The target is an ATPase from Gammaproteobacteria.

Target sequence: MDIKTFGELINWTRDLHAHLARCLSHCATKNEEARAQALLDYLATHESEMERIVNEFKSQGDSKVLETRVYDYLSHHPIKTHRTCDEPYAQLDFEGICREVFDFHDQIEDLYRTMADKAEIPEAKELLQSLLTMEENEAMRLARQIGRMNDL

Starting minibinder sequence: MSEKARKYLEAALELLRKYAPESERARRLLKILEENGPYFGQFSFVPIFYLITQIEKEIARRRRQ

Modelled complex:
Amino acid sequence: MDIKTFGELINWTRDLHAHLARCLSHCATKNEEARAQALLDYLATHESEMERIVNEFKSQGDSKVLETRVYDYLSHHPIKTHRTCDEPYAQLDFEGICREVFDFHDQIEDLYRTMADKAEIPEAKELLQSLLTMEENEAMRLARQIGRMNDL
Amino acid sequence: MSEKARKYLEAALELLRKYAPESERARRLLKILEENGPYFGQFSFVPIFYLITQIEKEIARRRRQ
Repeated sequence: MDIKTFGELINWTRDLHAHLARCLSHCATKNEEARAQALLDYLATHESEMERIVNEFKSQGDSKVLETRVYDYLSHHPIKTHRTCDEPYAQLDFEGICREVFDFHDQIEDLYRTMADKAEIPEAKELLQSLLTMEENEAMRLARQIGRMNDL
Repeated sequence: MSEKARKYLEAALELLRKYAPESERARRLLKILEENGPYFGQFSFVPIFYLITQIEKEIARRRRQ
């Protein structure tokens, strides 16, 4: 896969969220433990919302900024994803599912952080920093909503 | 309450009943869910399942000591 512009990068990360949502939803039908099923369904909904948010962010971007070429991060730091949805979460327990999904978010945050650090055009850097902030905030909100950060 | 919420409530009750002999936290949460179960159908059960998972970890830790 060859990502050359900022717009192509955002499309790719948007599509990663959509793919994760599909995999989580599919594995919810296969995981036999109700607790894991509940989490998988919840996370699938969250990742579908992330797809929508990233797409909205892109749609409001300046077309000239979106056509700007980007640093080739992925040649040096491939992001680990599941190519198929067959089994990746079907045998995991509640904590295993959390770890996999939050590790995915950490990888996306690292991508945006490095791309923002390498961006030379101020408008592109600002947009990447905004994407990073949005992903960080949503990951923290997710952690709060599932109870990992609440002692209630 | 929806069928999915009922399924999750029953799963949570089953786990809490299993752990009640070994955990005061499980006994307290079990009482709350038994007395207010239909009310919880309005909310996600994920935070409840997180608490149950923490209870399981506490029990496992005590058994290793």

Every structure here is predicted, and each effect comes from comparing computed interfaces rather than from measurement.

## Variant 1

Relative to the starting binder, would P47→V and I52→Q be expected to raise or lower binding to the target?

Result: Lower it, most likely, and by a lot. In the binder's third helix, P47 rests against target I146, while I52 only grazes target R35. The variant cannot be placed reliably on the target, so its contacts are unknown, and neither swap can be blamed alone. The starting binder remains the parent sequence, the best design so far and the basis for the next variant.

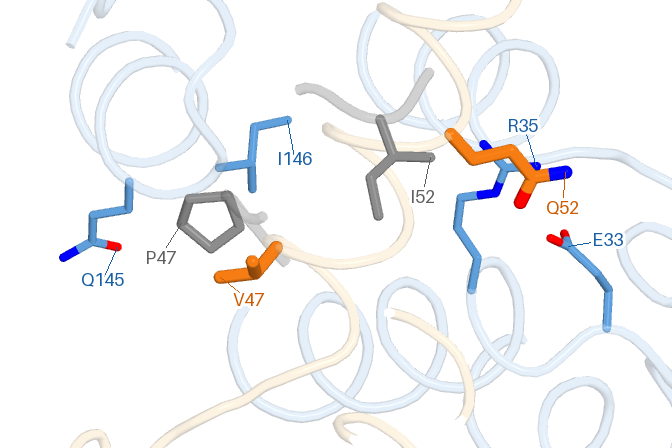
P47→V and I52→Q overlaid on the parent's pose near target R35 and I146, with old side chains gray, new ones orange and target residues blue. Only one of the repeated predictions is pictured each time, with dashes for its possible hydrogen bonds; only those that persist from model to model count as bonds in the text.

## Variant 2

Is I52→R predicted to disrupt the binder's association with the target?

Result: Yes, modelled association is severely disrupted, and the swap is dropped. Binder I52 hardly reaches target R35, yet replacing it leaves no dependable bound arrangement. Arginine may repel R35, or the isoleucine may help hold the binder's own helices together.

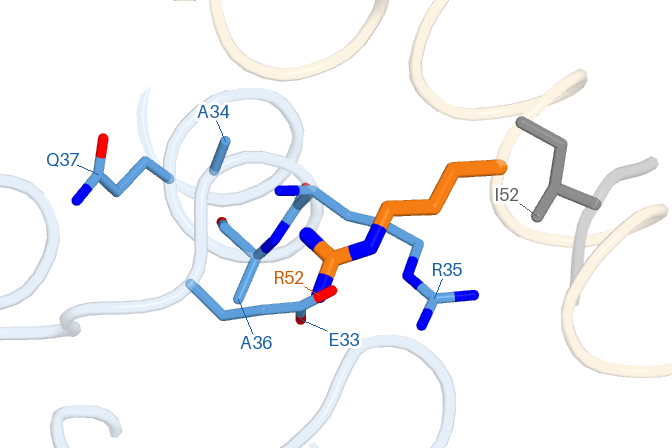
I52→R overlaid on the parent's pose, beside target A34, R35 and A36.

## Variant 3

Is predicted binding lost with R28→Y and Q54→R?

Result: No, predicted binding is gained, and both swaps enter the parent sequence. Position 28, in the binder's second helix, has no stable target contact with either side chain. In the third helix, Q54 only brushes target E95, whereas R54 forms a salt bridge with target D151.

Elsewhere, binder L15 now meets target R35 and binder F43 meets target D41 and Y42, while binder S44 leaves Y42. The charge pair and the added packing could both help, but the two swaps' effects cannot be separated.

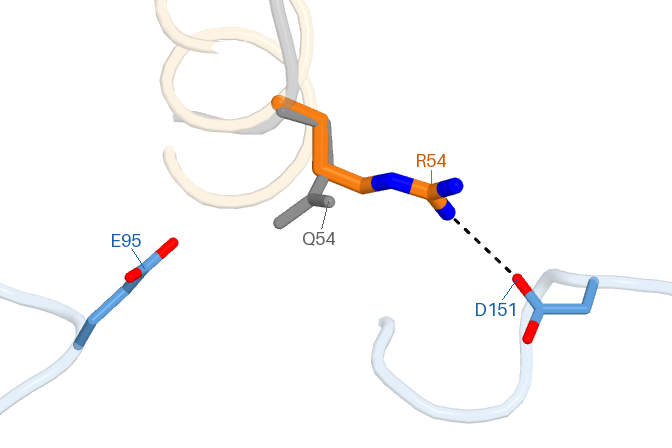
Q54→R with target E95 and D151.

## Variant 4

Is F49→Q likely to make the binder stickier toward the target?

Result: No, likely far less sticky, so the parent sequence keeps F49. This third-helix ring lies against target R35, A38 and F94. Glutamine makes no lasting contact, and the binder sits differently on the target. A flexible polar side chain probably cannot replace the ring's broad nonpolar surface.

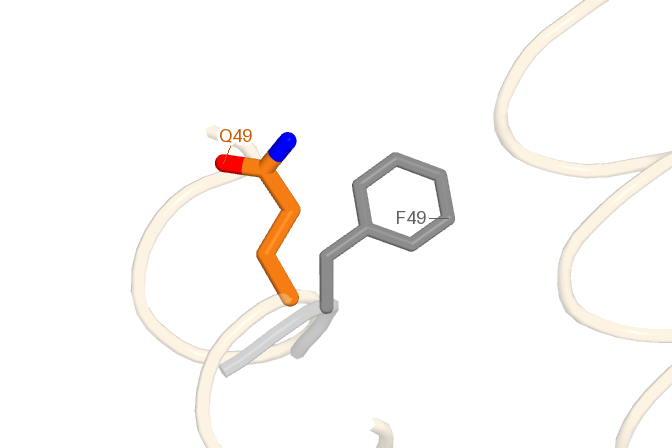
F49→Q, with the parent binder overlaid on the variant's pose.

## Variant 5

Relative to the parent sequence, would T53→N be expected to raise or lower binding?

Result: Raise it, most likely, and N53 is carried forward. In the binder's third helix, T53 hydrogen-bonds to target R35 and leans on target E95. Asparagine keeps the bond and gives up the E95 contact. Its amide may meet the arginine at a better angle, but the contacts alone do not explain the gain.

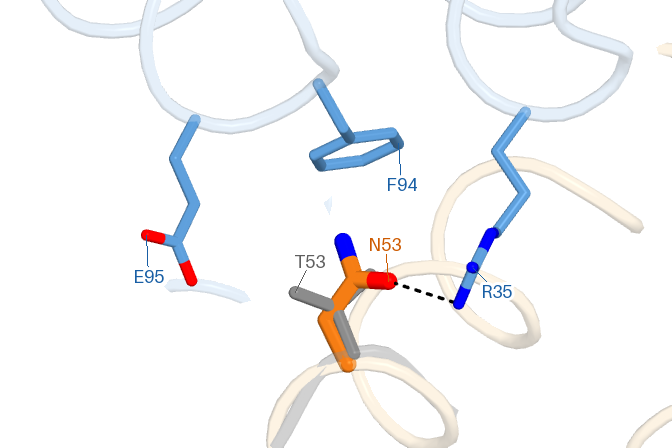
T53→N with target R35, F94 and E95.

## Variant 6

Are S44→D and L51→A predicted to disrupt association with the target?

Result: No, association is predicted to improve, and both swaps join the parent sequence. Neither S44 nor L51, in the binder's third helix, consistently touches the target beforehand. Now D44 forms a salt bridge with target R148, and A51 nestles against target M149. The acid may tether the target's terminal loop while the smaller side chain lets it approach, though neither swap is tested alone.

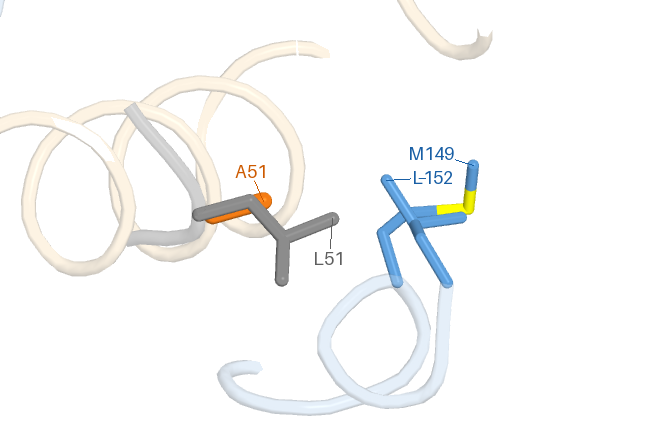
L51→A with target M149 and L152.

## Variant 7

Is binding expected to be lost with L15→W and V46→F?

Result: Yes, predicted binding declines steeply, and the pair is discarded. L15, in the binder's first helix, touches target R35. V46, in the third, fills a pocket formed by target A38, L39, Y42, F94 and I146. The variant has no trustworthy placement. Both swaps add bulk, so crowding at either site is a plausible cause.

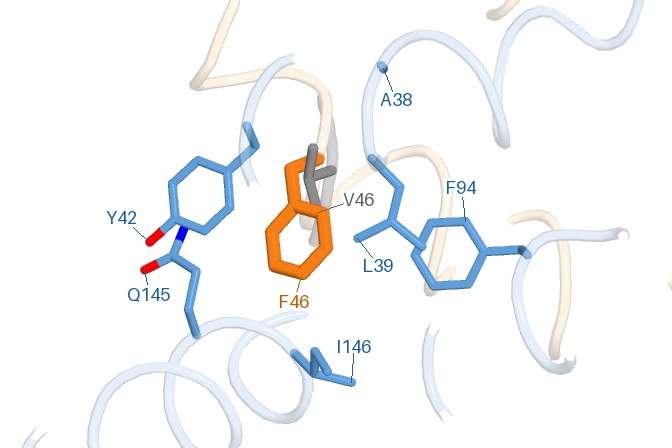
V46→F among target A38, L39, Y42, F94 and I146.

## Variant 8

Is I52→Q on its own likely to make the binder stickier?

Result: No, likely much less sticky, and the parent sequence stands. Binder I52 still only skims target R35, and with glutamine no convincing complex emerges. Since a neutral replacement fails as arginine does, charge repulsion cannot be the whole story. More probably, the nonpolar isoleucine supports the binder's fold.

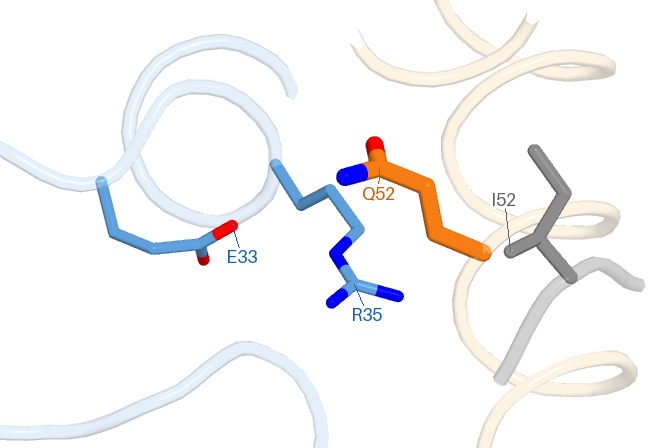
I52→Q overlaid on the parent's pose, near target E33 and R35.

## Variant 9

Would P47→M and A51→V be expected to raise or lower binding relative to the parent sequence?

Result: Lower it, most likely, so neither is kept. In the binder's third helix, P47 lies against target R148 and M149, and A51 also meets M149. Methionine touches target G147 instead, and valine finds no steady partner. The target's loop seems to fit best against compact side chains here, although either swap could account for the loss.

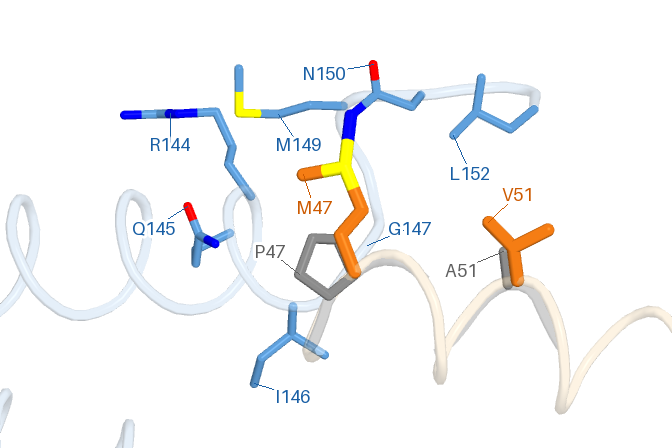
P47→M and A51→V beside target G147, M149 and neighbouring residues.

## Variant 10

Do Y28→R and N53→T disrupt the modelled association?

Result: No, predicted association is essentially unaffected, and the parent sequence stays as it is. Both swaps restore starting residues. Binder Y28 by now rests on target L152, and R28 hydrogen-bonds to that residue's backbone instead. Binder T53 keeps the bond to target R35 and regains contact with target E95.

Elsewhere, binder I32 and K57 gain packing against target L152 and E95, respectively, while binder L15 loses target R35 and binder V46 loses target I146. These changes may cancel out, which would make asparagine's earlier advantage dependent on its surroundings.

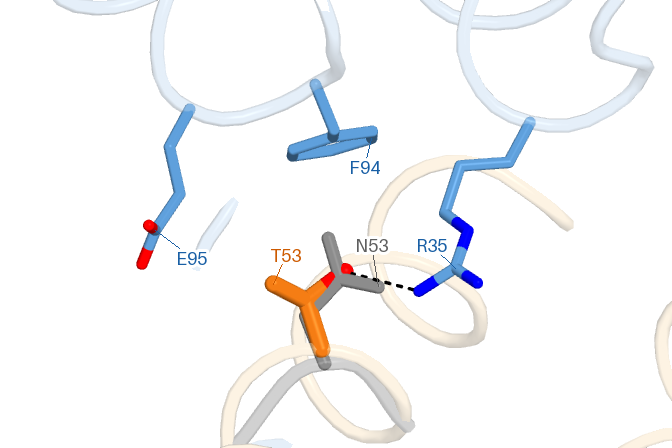
N53→T with target R35, F94 and E95.

## Variant 11

Is predicted binding lost with Y8→M and F43→S?

Result: Yes, predicted binding declines, and the parent sequence keeps both rings. Y8, in the binder's first helix, covers target A34, Q37 and A38 and hydrogen-bonds to the A38 backbone. Methionine retains only the packing against A38. Binder F43, in the third helix, spans target D41, Y42 and T45, whereas serine reaches only Y42. Thinner coverage of this target helix probably explains the decline, with each swap's share unknown.

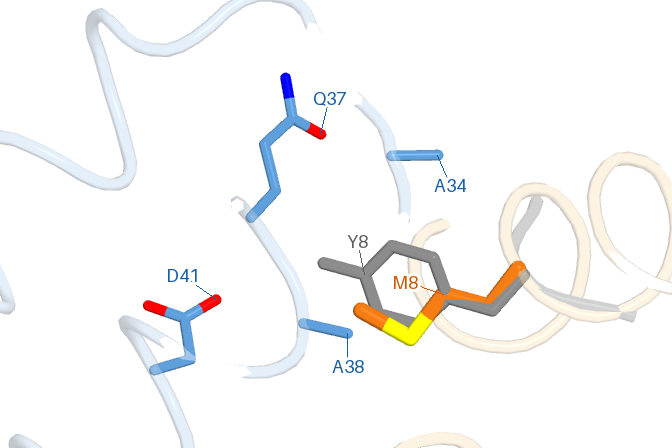
Y8→M with target A34, Q37, A38 and D41.

## Variant 12

Is R25→W likely to make the binder stickier toward the target?

Result: No, likely about unchanged, and the swap is not adopted. R25, in the binder's second helix, scarcely touches target L152. Tryptophan hydrogen-bonds to the backbone of target M149 and lies against target N150 and D151. The added contacts bring no clear benefit, perhaps because the tip of the target chain is mobile.

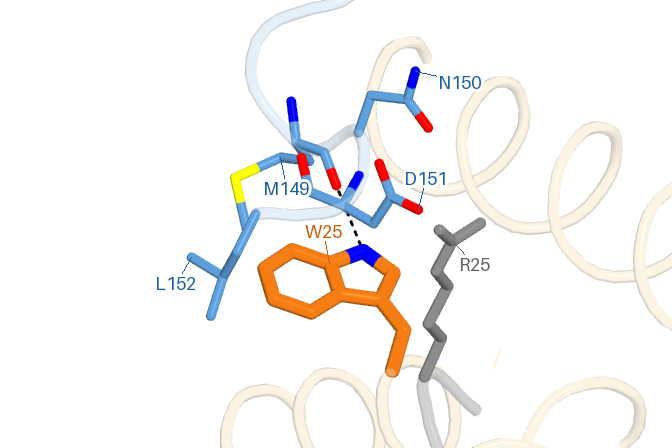
R25→W with target M149, N150, D151 and L152.

## Variant 13

Compared with the parent sequence, would R25→E and V46→I be expected to raise or lower binding?

Result: Lower it, most likely, and both are set aside. Binder position 25 loses its faint contact with target L152. Binder I46 meets the same target residues as valine (A38, L39, Y42, F94 and I146), but binder Y8 loses its packing against target Q37. The extra carbon may nudge the binder outward, or the glutamate may be unwelcome near the target's acidic chain end.

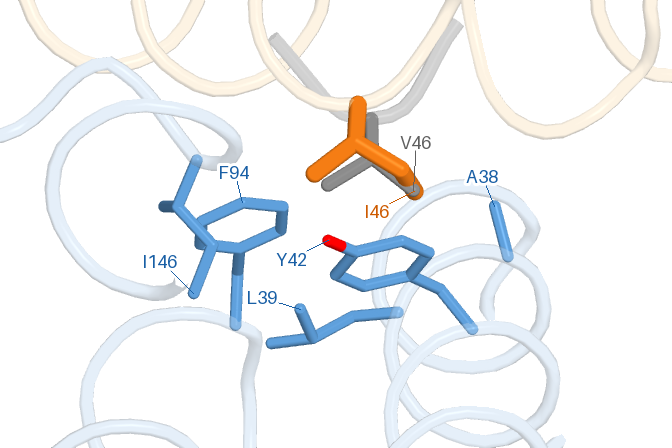
V46→I among target A38, L39, Y42, F94 and I146.

## Variant 14

Are Y28→L and K57→L expected to disrupt association?

Result: No, computed association is about the same, and the parent sequence is retained. Binder Y28 touches target L152, and K57, in the binder's third helix, forms a salt bridge with target E95. Neither leucine keeps hold of the target, which suggests that both contacts are dispensable. Salt bridges exposed to water often contribute little.

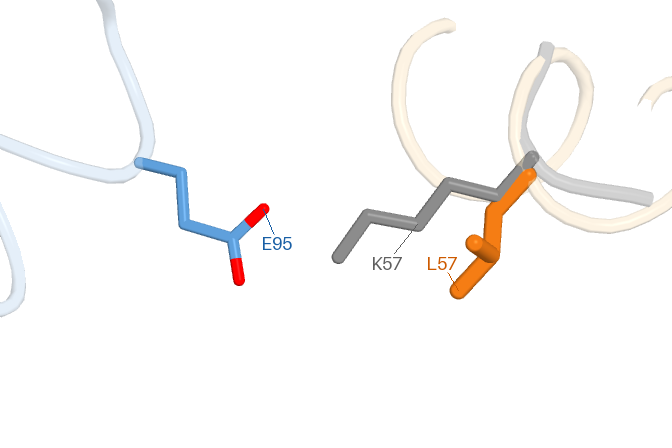
K57→L with target E95.

## Variant 15

Is binding predicted to be lost with Y28→K and F49→S?

Result: Yes, modelled binding falls sharply, and neither swap is kept. Binder K28 loses the tyrosine's contact with target L152, binder S49 loses the ring's contacts with target R35, A38 and F94, and the binder shifts position. F49→S is the likelier cause, since glutamine there is very damaging by itself and other variants tolerate replacing Y28.

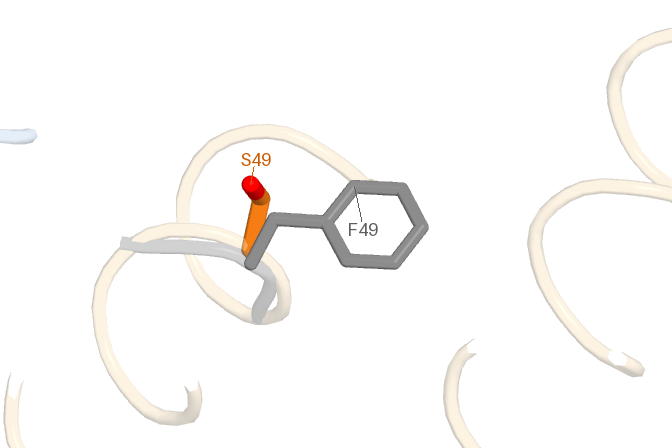
F49→S, with the parent binder overlaid on the variant's pose.

## Variant 16

Are Y8→M and E56→Y likely to make the binder stickier?

Result: No, likely far less sticky, so the parent sequence is unchanged. The swaps remove the binder ring that covers target A34, Q37 and A38, along with the third-helix acid that pairs with target R35. The variant's position is too uncertain to assign new contacts. Giving up both holds on the same target helix may be more than the interface can absorb.

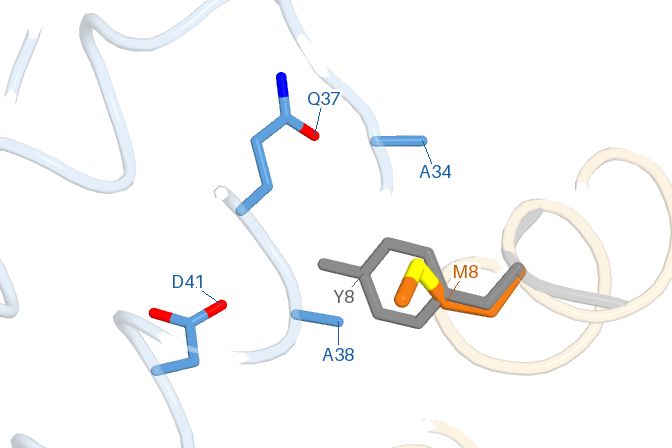
Y8→M overlaid on the parent's pose, with target A34, Q37, A38 and D41.

## Variant 17

Would A11→M and V46→E be expected to raise or lower binding to the target?

Result: Lower it greatly, most likely, and the pair is dropped. In the binder's first helix, M11 turns alanine's marginal contact with target A34 into fuller packing. Binder E46 still touches target L39 and Y42 and adds a hydrogen bond to target Q145, but loses target A38, F94 and I146. The cost of placing a charge in a nonpolar pocket probably outweighs the additions.

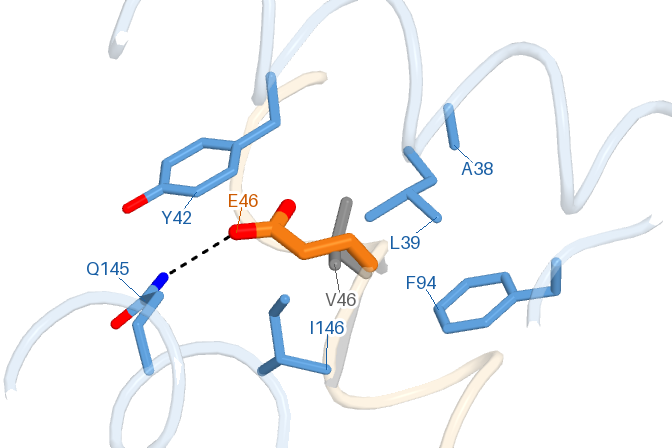
V46→E with target A38, L39, Y42, F94, Q145 and I146.

## Variant 18

Does E56→R disrupt the binder's predicted association with the target?

Result: Yes, association is predicted to weaken, so the parent sequence keeps E56. The binder's glutamate forms a salt bridge with target R35, whereas arginine puts a second positive charge beside it. Exchanging attraction for repulsion is the likely explanation.

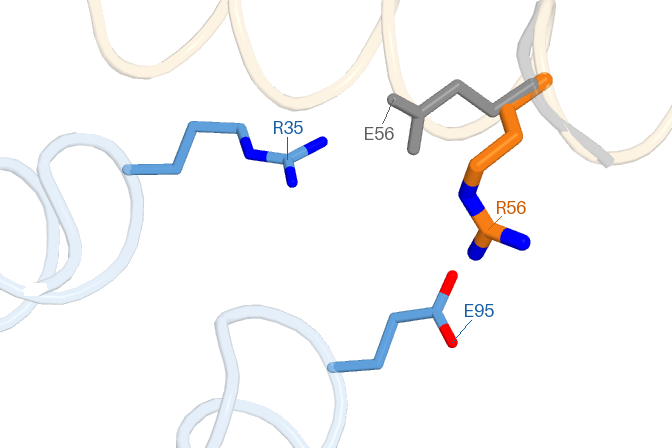
E56→R with target R35 and E95.

## Variant 19

Is computed binding lost with Y50→F?

Result: Yes, computed binding declines, and tyrosine stays. Y50, in the binder's third helix, lies against target F94, I146, G147 and N150. Phenylalanine keeps the first three, loses N150 and picks up target C98 and R148. The hydroxyl may suit the polar edge of this site, but the contacts do not clearly explain the preference.

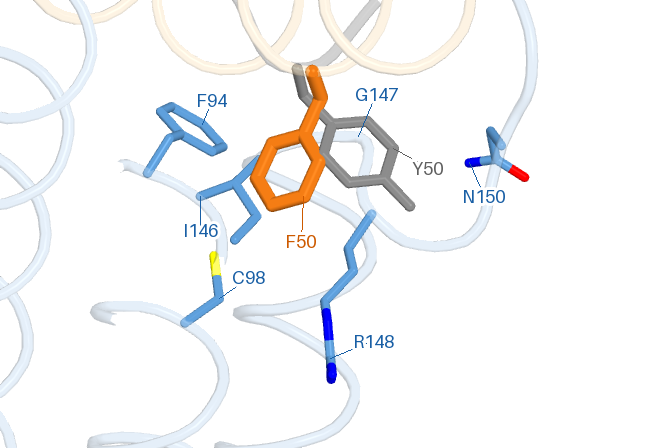
Y50→F with target F94, C98, I146, G147, R148 and N150.

## Which design comes out on top?

Variant 6 is the best overall. It carries R28→Y, S44→D, L51→A, T53→N and Q54→R, and it is predicted to bind far better than the starting binder, with a confidently modelled interface.

Final sequence: MSEKARKYLEAALELLRKYAPESERARYLLKILEENGPYFGQFDFVPIFYAINRIEKEIARRRRQ

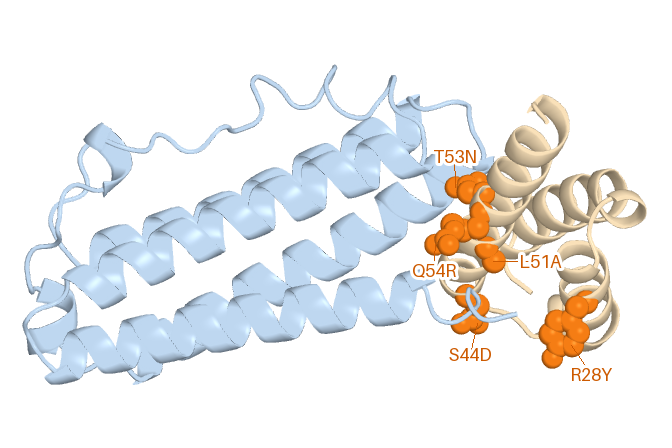
The whole final complex, with the target pale blue, the binder pale orange and side chains that differ from the start as orange spheres.

## What does this target want from a binder?

The predictions favor a nonpolar centre on the binder's third helix. Valine at 46 suits the pocket of target A38, L39, Y42, F94 and I146. Phenylalanine at 49 covers target R35, A38 and F94, and tyrosine is preferred to phenylalanine at 50. Aromatic rings at binder positions 8 and 43 appear to extend this surface along the target helix from A34 to T45.

Around that centre, they favor partners for the target's arginines: an acid at binder 56 and a hydrogen-bonding residue such as asparagine at 53 for R35, and probably an acid at 44 for R148. Compact binder residues P47 and A51 seem to accommodate target M149. Binder positions 28 and 57 look more forgiving, and the salt bridge from binder R54 does not persist in the final interface.

The predictions argue against polar replacements for binder F49 or I52, even though I52 hardly meets the target, and against a positive charge at 56. Larger or charged side chains at 46 also look best avoided, although each is tested only alongside another swap.